A nanobody against a bacterial nucleotidyltransferase domain-containing protein

A proline at the start of a helix is the landmark of this site on a bacterial nucleotidyltransferase domain-containing protein. Around it lie aliphatic side chains, acidic groups and exposed backbone. All structures and outcomes here are computed rather than measured, with each substitution judged from a model of the complex.

Target sequence: MVKASEASSPQAPHGEPDAARETGHPHPNRAAPQRLDPAVLEEIVRRVVEVAQPDRIILFGSAARGESGPDSDIDLLVIKSGVEHRRRLAEEIYLELSGIEVPVDVVVATPEDVERFGSRIGSVIRPALREGEEIYVA

Starting nanobody: QWQLVESGGGLVQAGGSLRLSCTASGFTVSNFLNGWYRQTAGNEREWVAFIFKSGLTRYADSVKGRFTISRDNAKNTVYLQMNSLKPEDTAVYYCATFDFSSGIPDSWGQGTPVTVSS

Here is the predicted structure of the unmutated complex.
Amino acid sequence: MVKASEASSPQAPHGEPDAARETGHPHPNRAAPQRLDPAVLEEIVRRVVEVAQPDRIILFGSAARGESGPDSDIDLLVIKSGVEHRRRLAEEIYLELSGIEVPVDVVVATPEDVERFGSRIGSVIRPALREGEEIYVA
Amino acid sequence: QWQLVESGGGLVQAGGSLRLSCTASGFTVSNFLNGWYRQTAGNEREWVAFIFKSGLTRYADSVKGRFTISRDNAKNTVYLQMNSLKPEDTAVYYCATFDFSSGIPDSWGQGTPVTVSS
């Protein structure tokens, strides 16, 4: 199941990333370990790059920490300069990810968002920067 | 001539160990994400372990604690140390490389069979 959300923390009145919701809703099965397949991650990254032409992509969340669980999603922080509407870009990314069988959460941020929220407790950007793996650089 | 060549497979008793090697030629393994996959009869290929360019490692739940992926950059080689082997680990093992940033096609080895007898 692909989760369709922008980064959520902190919420802006418009266009800013949405709050992350908890990953992995209830498919009670043993398929969770397969979510981090590098070939699937490669395809996800290729589609994100094609749509967004980002500056950087950071993998974060449970996948980046090496933790497994039935609710594990692929969490991506997509950093791109000059984005006027983060939500619109996130929606375009989610549409491009149609058919990917693994839930993917995408947070779109600008470098300015990273500076503003990168140290903020409670923001989704902070754990991405502290614990994430940078998997794409333009 | 980008190539990956696996070696080290064979027949081993349950509880035993094997170390698979994957040597690259034509490119430097540390510039890519490196991984091991396996394929059992009648099933799709599944990932087993991978190592990011940074050196951070990840494992499938079925092998966590028993298998270790590592890389020797001086030998341009990726290893899979497989301990406490079980009959269900029987498969053909493939190494692969992925480059997320450049669009370079994935490289895959030809595979090395591993049989774990009970």

Residues are numbered sequentially along each chain, not by an antibody scheme. In the starting design, binder Leu33, Trp47, Phe50 and Phe98 surround that proline, target Pro38. Each candidate is made from, and compared with, the best design so far, called the baseline.

Candidate 1. The Leu56→Arg variant is predicted to bind far more strongly than the starting baseline. In CDR2, the leucine only grazes target Ala64 and Glu133. Arginine forms a salt bridge with Glu133 and a hydrogen bond to the backbone of target Glu131, while binder Trp47 loses its contact with target Gln34. A long, positively charged donor probably suits this acidic patch better than a hydrocarbon does. Arg56 is carried forward.

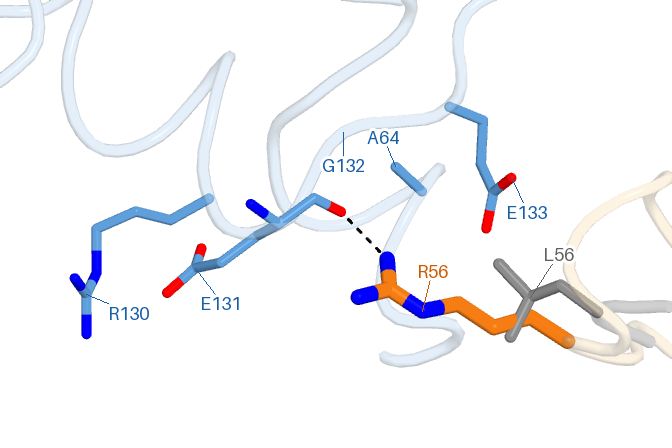
Leu56→Arg is shown near target Ala64, Glu131 and Glu133, with the old side chain gray, the new one orange and target residues blue. Dashes in these pictures mark polar contacts in a single prediction; some don't hold up in repeat predictions, and the text doesn't count them.

Candidate 2. For predicted binding, Arg58→Gln + Asp106→Ser is beneficial. In CDR2, glutamine keeps arginine's hydrogen bonds to the backbone of target Ala63 and Ala64 and still rests against Gly66, but gives up packing against Ala64 and Arg65. In CDR3, Asp106 holds a negative charge near target Glu42, whereas serine hydrogen-bonds to that glutamate through both side chain and backbone. Relief of repulsion is a reasonable explanation, although neither substitution is tested alone. Both enter the baseline.

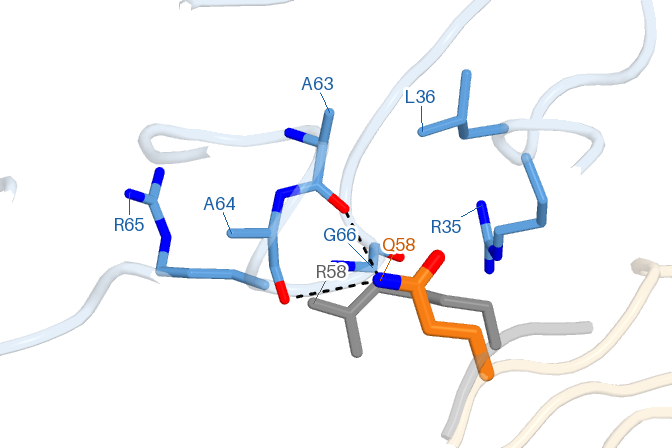
Arg58→Gln is shown beside target Ala63, Ala64, Arg65 and Gly66.

Candidate 3. The modelled interface after Phe100→Asn is far less stable than the baseline's. This CDR3 phenylalanine lies against Leu41, Glu42 and Val45 of a target helix and Ile135 of a strand. With asparagine, no reliable binding arrangement emerges. A small polar amide presumably cannot replace a ring on this largely nonpolar surface, and Phe100 stays.

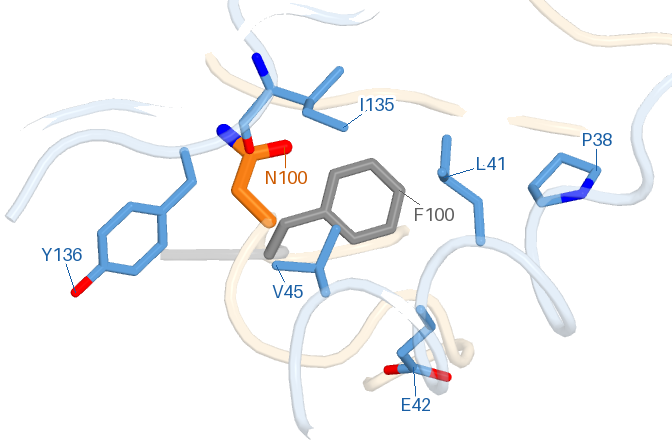
Phe100→Asn is laid onto the baseline pose among target Leu41, Glu42, Val45 and Ile135.

Candidate 4. The substitution Ile104→Val matches the baseline in predicted standing. Either side chain at this CDR3 position merely brushes target Glu42, so removing one carbon appears to cost little. The baseline keeps isoleucine.

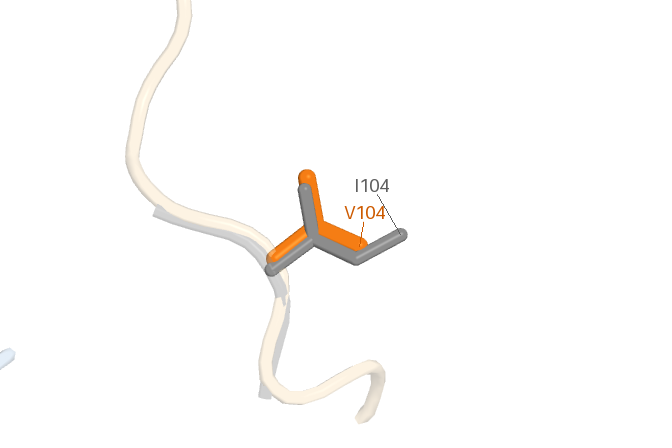
Ile104→Val is shown with no target residue close enough to draw.

Candidate 5. The Phe100→Ile variant is expected to bind far less strongly than the baseline. The ring's contacts with the target helix and Ile135 give way to a complex that cannot be modelled with confidence. Hydrophobicity alone seems insufficient, perhaps because branched isoleucine lacks the reach and flat face of phenylalanine. The substitution is set aside.

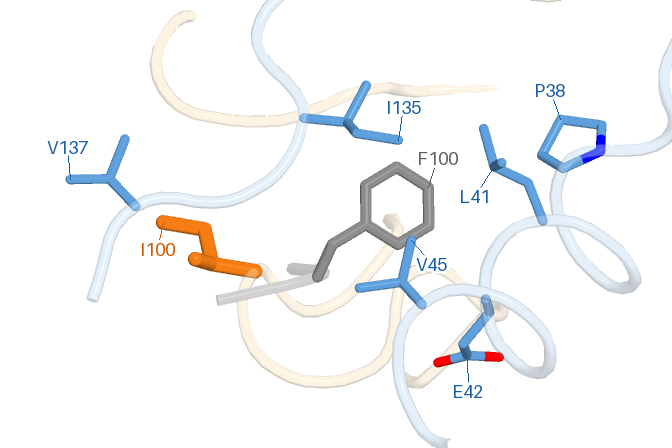
Phe100→Ile is superimposed on the baseline pose near target Leu41, Glu42, Val45 and Ile135.

Candidate 6. For computed binding, Phe100→Glu is strongly detrimental. The variant has no dependable placement, so its contacts are unknown. In the ring's position, a carboxylate would face target Leu41, Val45 and Ile135 and approach the like charge of Glu42, both probably unfavorable. The baseline is unchanged.

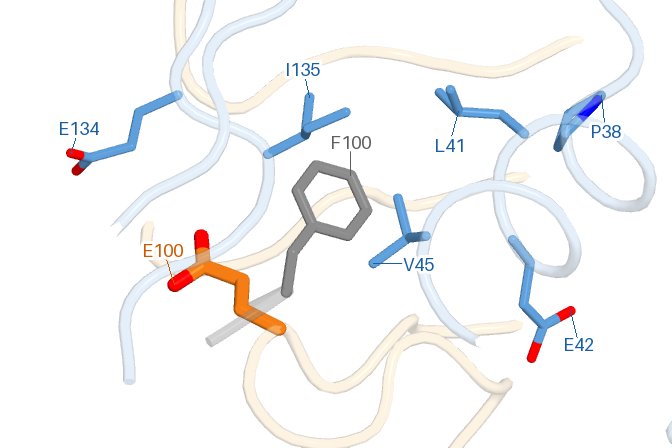
Phe100→Glu is shown with target Leu41, Glu42, Val45 and Ile135.

Candidate 7. After Phe100→Glu + Ser101→Val, the interface is predicted to be far less stable. In the baseline, CDR3 Ser101 leans on target Tyr136 and hydrogen-bonds to the backbone of Val137. Valine has no hydroxyl to offer, and the binder's position is again uncertain. Because Glu100 alone already has this effect, valine's share cannot be judged. Neither substitution is kept.

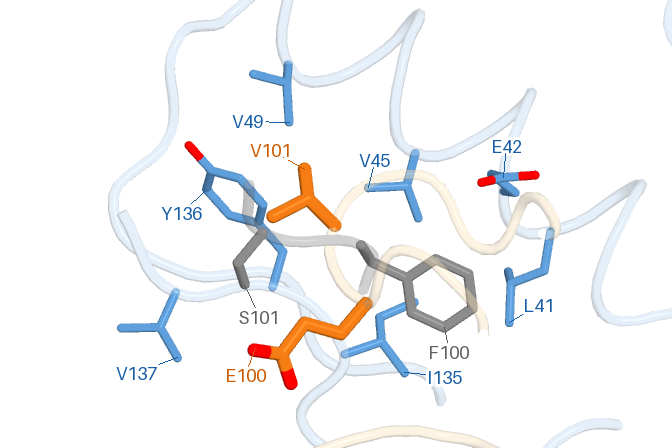
Phe100→Glu + Ser101→Val is laid onto the baseline pose near target Glu42, Val45, Ile135, Tyr136 and Val137.

Candidate 8. The substitution Gly103→Arg outperforms the baseline in the prediction. Neither residue at this CDR3 position makes a steady target contact, so the contacts do not explain the gain. Added positive charge near an acidic site, or a less flexible loop, might contribute. Arg103 is carried forward.

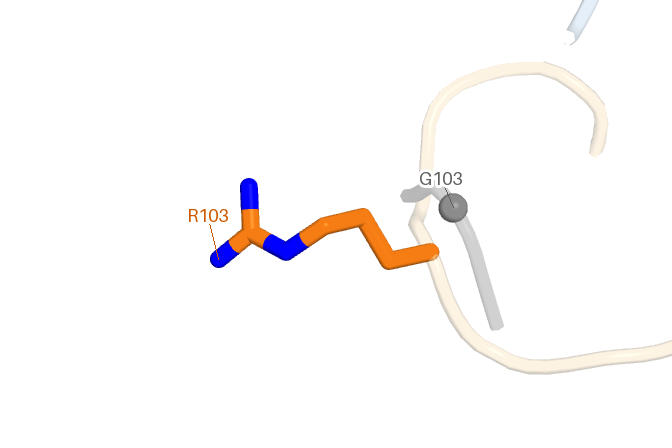
Gly103→Arg is shown with no target residue near enough to include.

Candidate 9. The Ser101→Gly variant is predicted to bind less strongly than the baseline. Glycine loses the hydrogen bond to the backbone of target Val137 and only skims Tyr136. The backbone of binder Ser106 also loses its bond to target Glu42, suggesting that Ser101 helps hold the rest of CDR3 in place. Serine is retained.

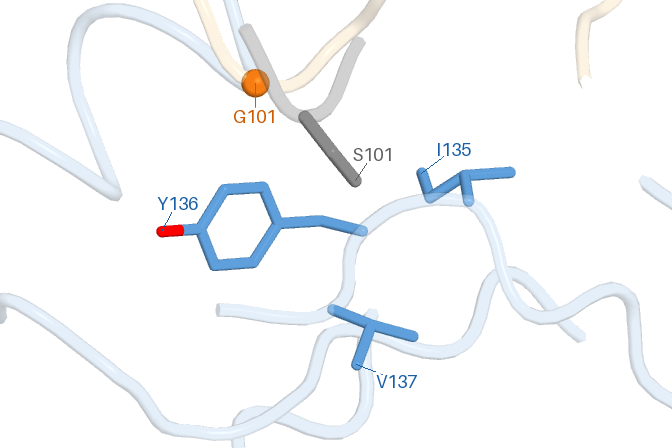
Ser101→Gly is shown beside target Ile135, Tyr136 and Val137.

Candidate 10. For modelled binding, Arg56→Gln + Phe100→Leu is strongly detrimental. Glutamine touches target Glu133 but lacks arginine's salt bridge and its hydrogen bonds, which in this baseline reach the backbone of both Ala64 and Glu131. Leucine still meets target Leu41, Glu42 and Ile135 but misses Val45. Binder Ser101 and Ser106 also lose their hydrogen bonds to the target. With both loops altered, the decline cannot be assigned to either substitution, and both are dropped.

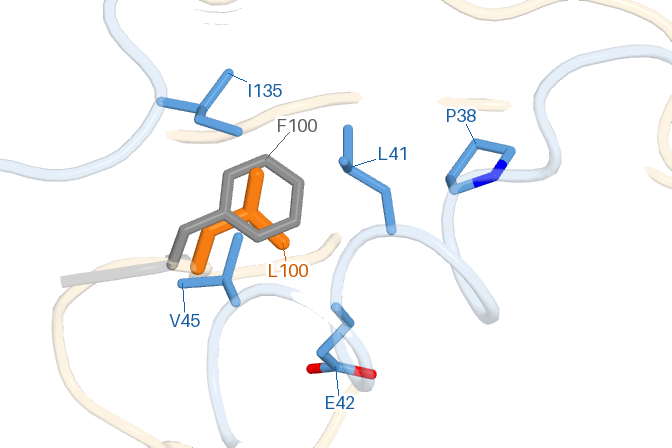
Phe100→Leu is shown among target Leu41, Glu42, Val45 and Ile135.

Candidate 11. The interface after Phe52→Asn + Arg56→Leu is expected to be far less stable. In CDR2, Asn52 exchanges the ring's packing against target Leu59 and Glu133 for a hydrogen bond to Glu133. Leu56 forfeits arginine's salt bridge and backbone bonds and scarcely reaches target Ala64. Binder Ser54, Gln58 and Ser101 lose hydrogen bonds to target Glu133, Ala64 and Val137, respectively, although binder Tyr37 gains packing against target Asp37 and Ala39. Candidate 1 suggests that losing arginine is costly in itself, while the effect of Asn52 remains unresolved. The baseline stands.

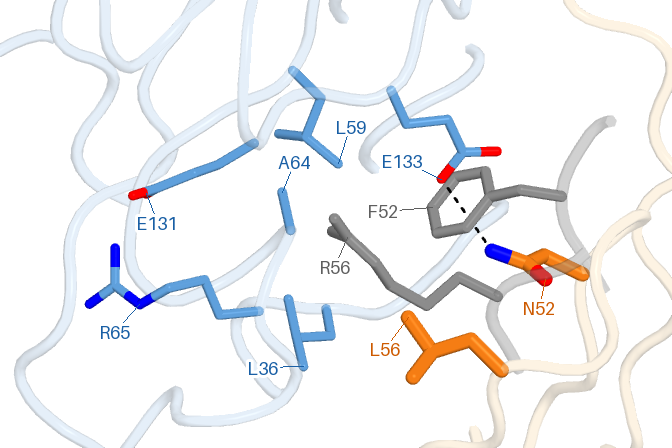
Phe52→Asn + Arg56→Leu is shown near target Leu59, Ala64, Glu131 and Glu133.

Candidate 12. The pair Asn31→Arg + Ile104→Lys is predicted to stand about level with the baseline. Position 31 in CDR1 has no lasting target contact with either residue, and Lys104, like isoleucine, only grazes target Glu42. Extra positive charge therefore seems to bring no general advantage. Neither substitution is adopted.

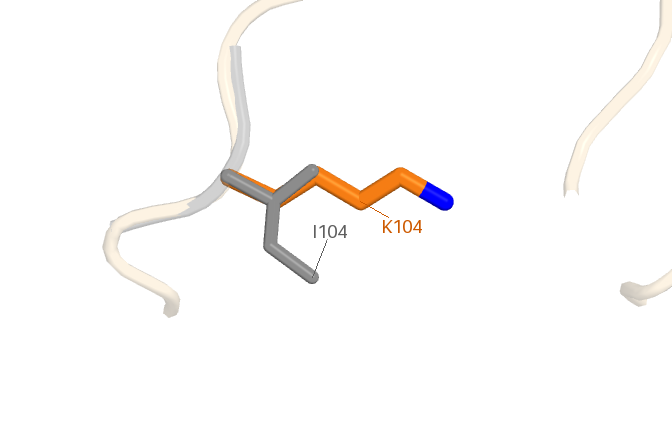
Ile104→Lys is shown with no target residue within drawing distance.

Candidate 13. The Ser54→His variant is computed to bind far less strongly than the baseline. Both residues at this CDR2 position hydrogen-bond to target Glu133, so the contacts leave the loss unexplained. The bulkier imidazole may be hard to accommodate where binder Phe52 and Arg56 converge on the same glutamate. Ser54 stays.

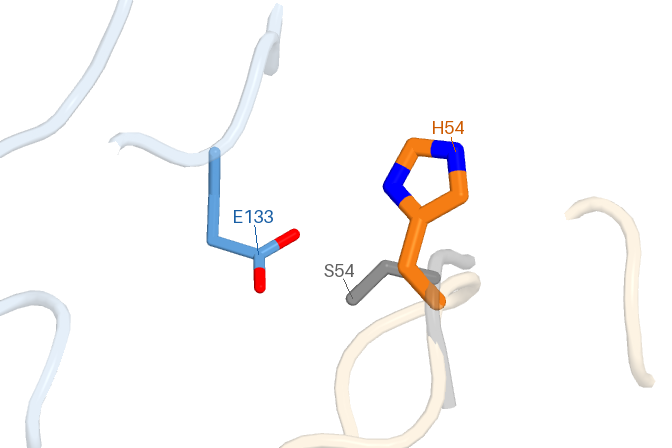
Ser54→His is shown beside target Glu133.

Candidate 14. For predicted binding, Gln58→Asn is roughly neutral. The shorter amide keeps the hydrogen bond to the backbone of target Ala63, lets go of Ala64 and Gly66, and gains a bond to Ser68. In the binder framework, Trp47 trades contact with target Arg35 for Gln34, and Asp61 loses its salt bridge to Arg35. Binder Lys64 escapes the like charge of that arginine and bonds to the backbone of target Ser68. Gains and losses appear to balance, and Gln58 is retained.

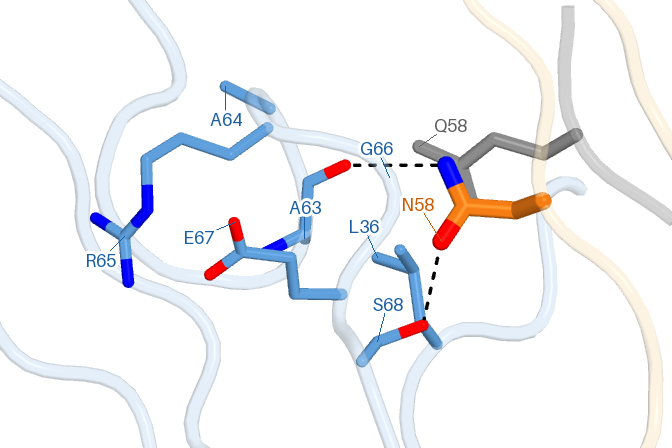
Gln58→Asn is shown near target Ala63, Ala64, Gly66 and Ser68.

Candidate 15. The modelled interface after Gln58→Thr is far less stable. Threonine settles against target Leu36, abandoning Gly66 and the hydrogen bonds to the backbone of Ala63 and Ala64. Binder Leu33 also parts from target Pro38, and binder Ser106 loses its bonds to target Glu42. Threonine may be too short to reach the backbone that arginine, glutamine and asparagine all engage. The baseline keeps glutamine.

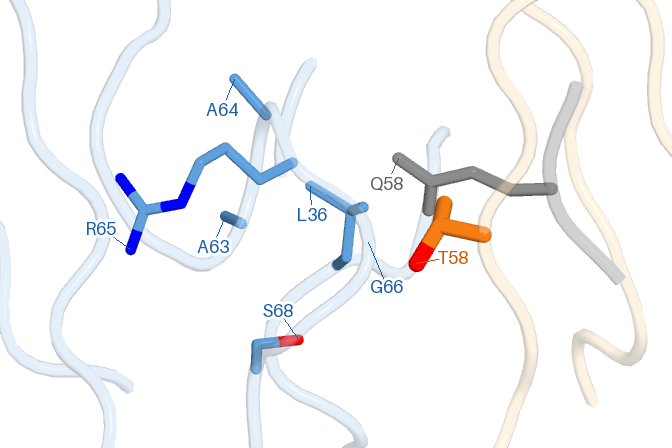
Gln58→Thr is shown with target Leu36, Ala63, Ala64 and Gly66.

The best design overall is candidate 8, which carries Leu56→Arg + Arg58→Gln + Gly103→Arg + Asp106→Ser. Its interface is modelled with confidence, and its predicted binding is far better than that of the start.

Final nanobody: QWQLVESGGGLVQAGGSLRLSCTASGFTVSNFLNGWYRQTAGNEREWVAFIFKSGRTQYADSVKGRFTISRDNAKNTVYLQMNSLKPEDTAVYYCATFDFSSRIPSSWGQGTPVTVSS

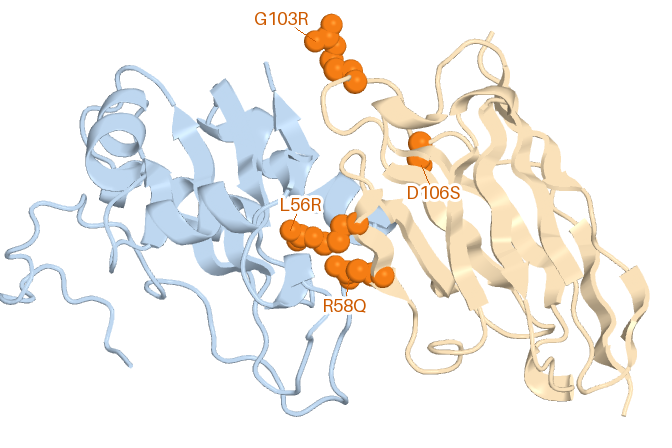
The whole final complex is shown with the target pale blue, the binder pale orange and the side chains that differ from the start as orange spheres.

The predictions favor a binder that surrounds target Pro38 with nonpolar side chains and engages the nearby patches through CDR2 and CDR3. In CDR2, they favor arginine at 56 and a small serine at 54 against target Glu133, with Phe52 alongside, although that ring is never tested alone. Binder position 58 calls for a donor long enough to reach the backbone around target Ala63, such as glutamine or asparagine.

In CDR3, they favor phenylalanine at 100 to cover target Leu41, Val45 and Ile135, serine at 101 to bond to the strand backbone, and probably an uncharged donor at 106 facing target Glu42. Binder Arg103 helps for reasons that remain unclear, while positions 31 and 104 appear tolerant. The binder residues to avoid are smaller or charged replacements for Phe100, leucine at 56, histidine at 54, threonine at 58, glycine at 101 and, probably, an acid at 106.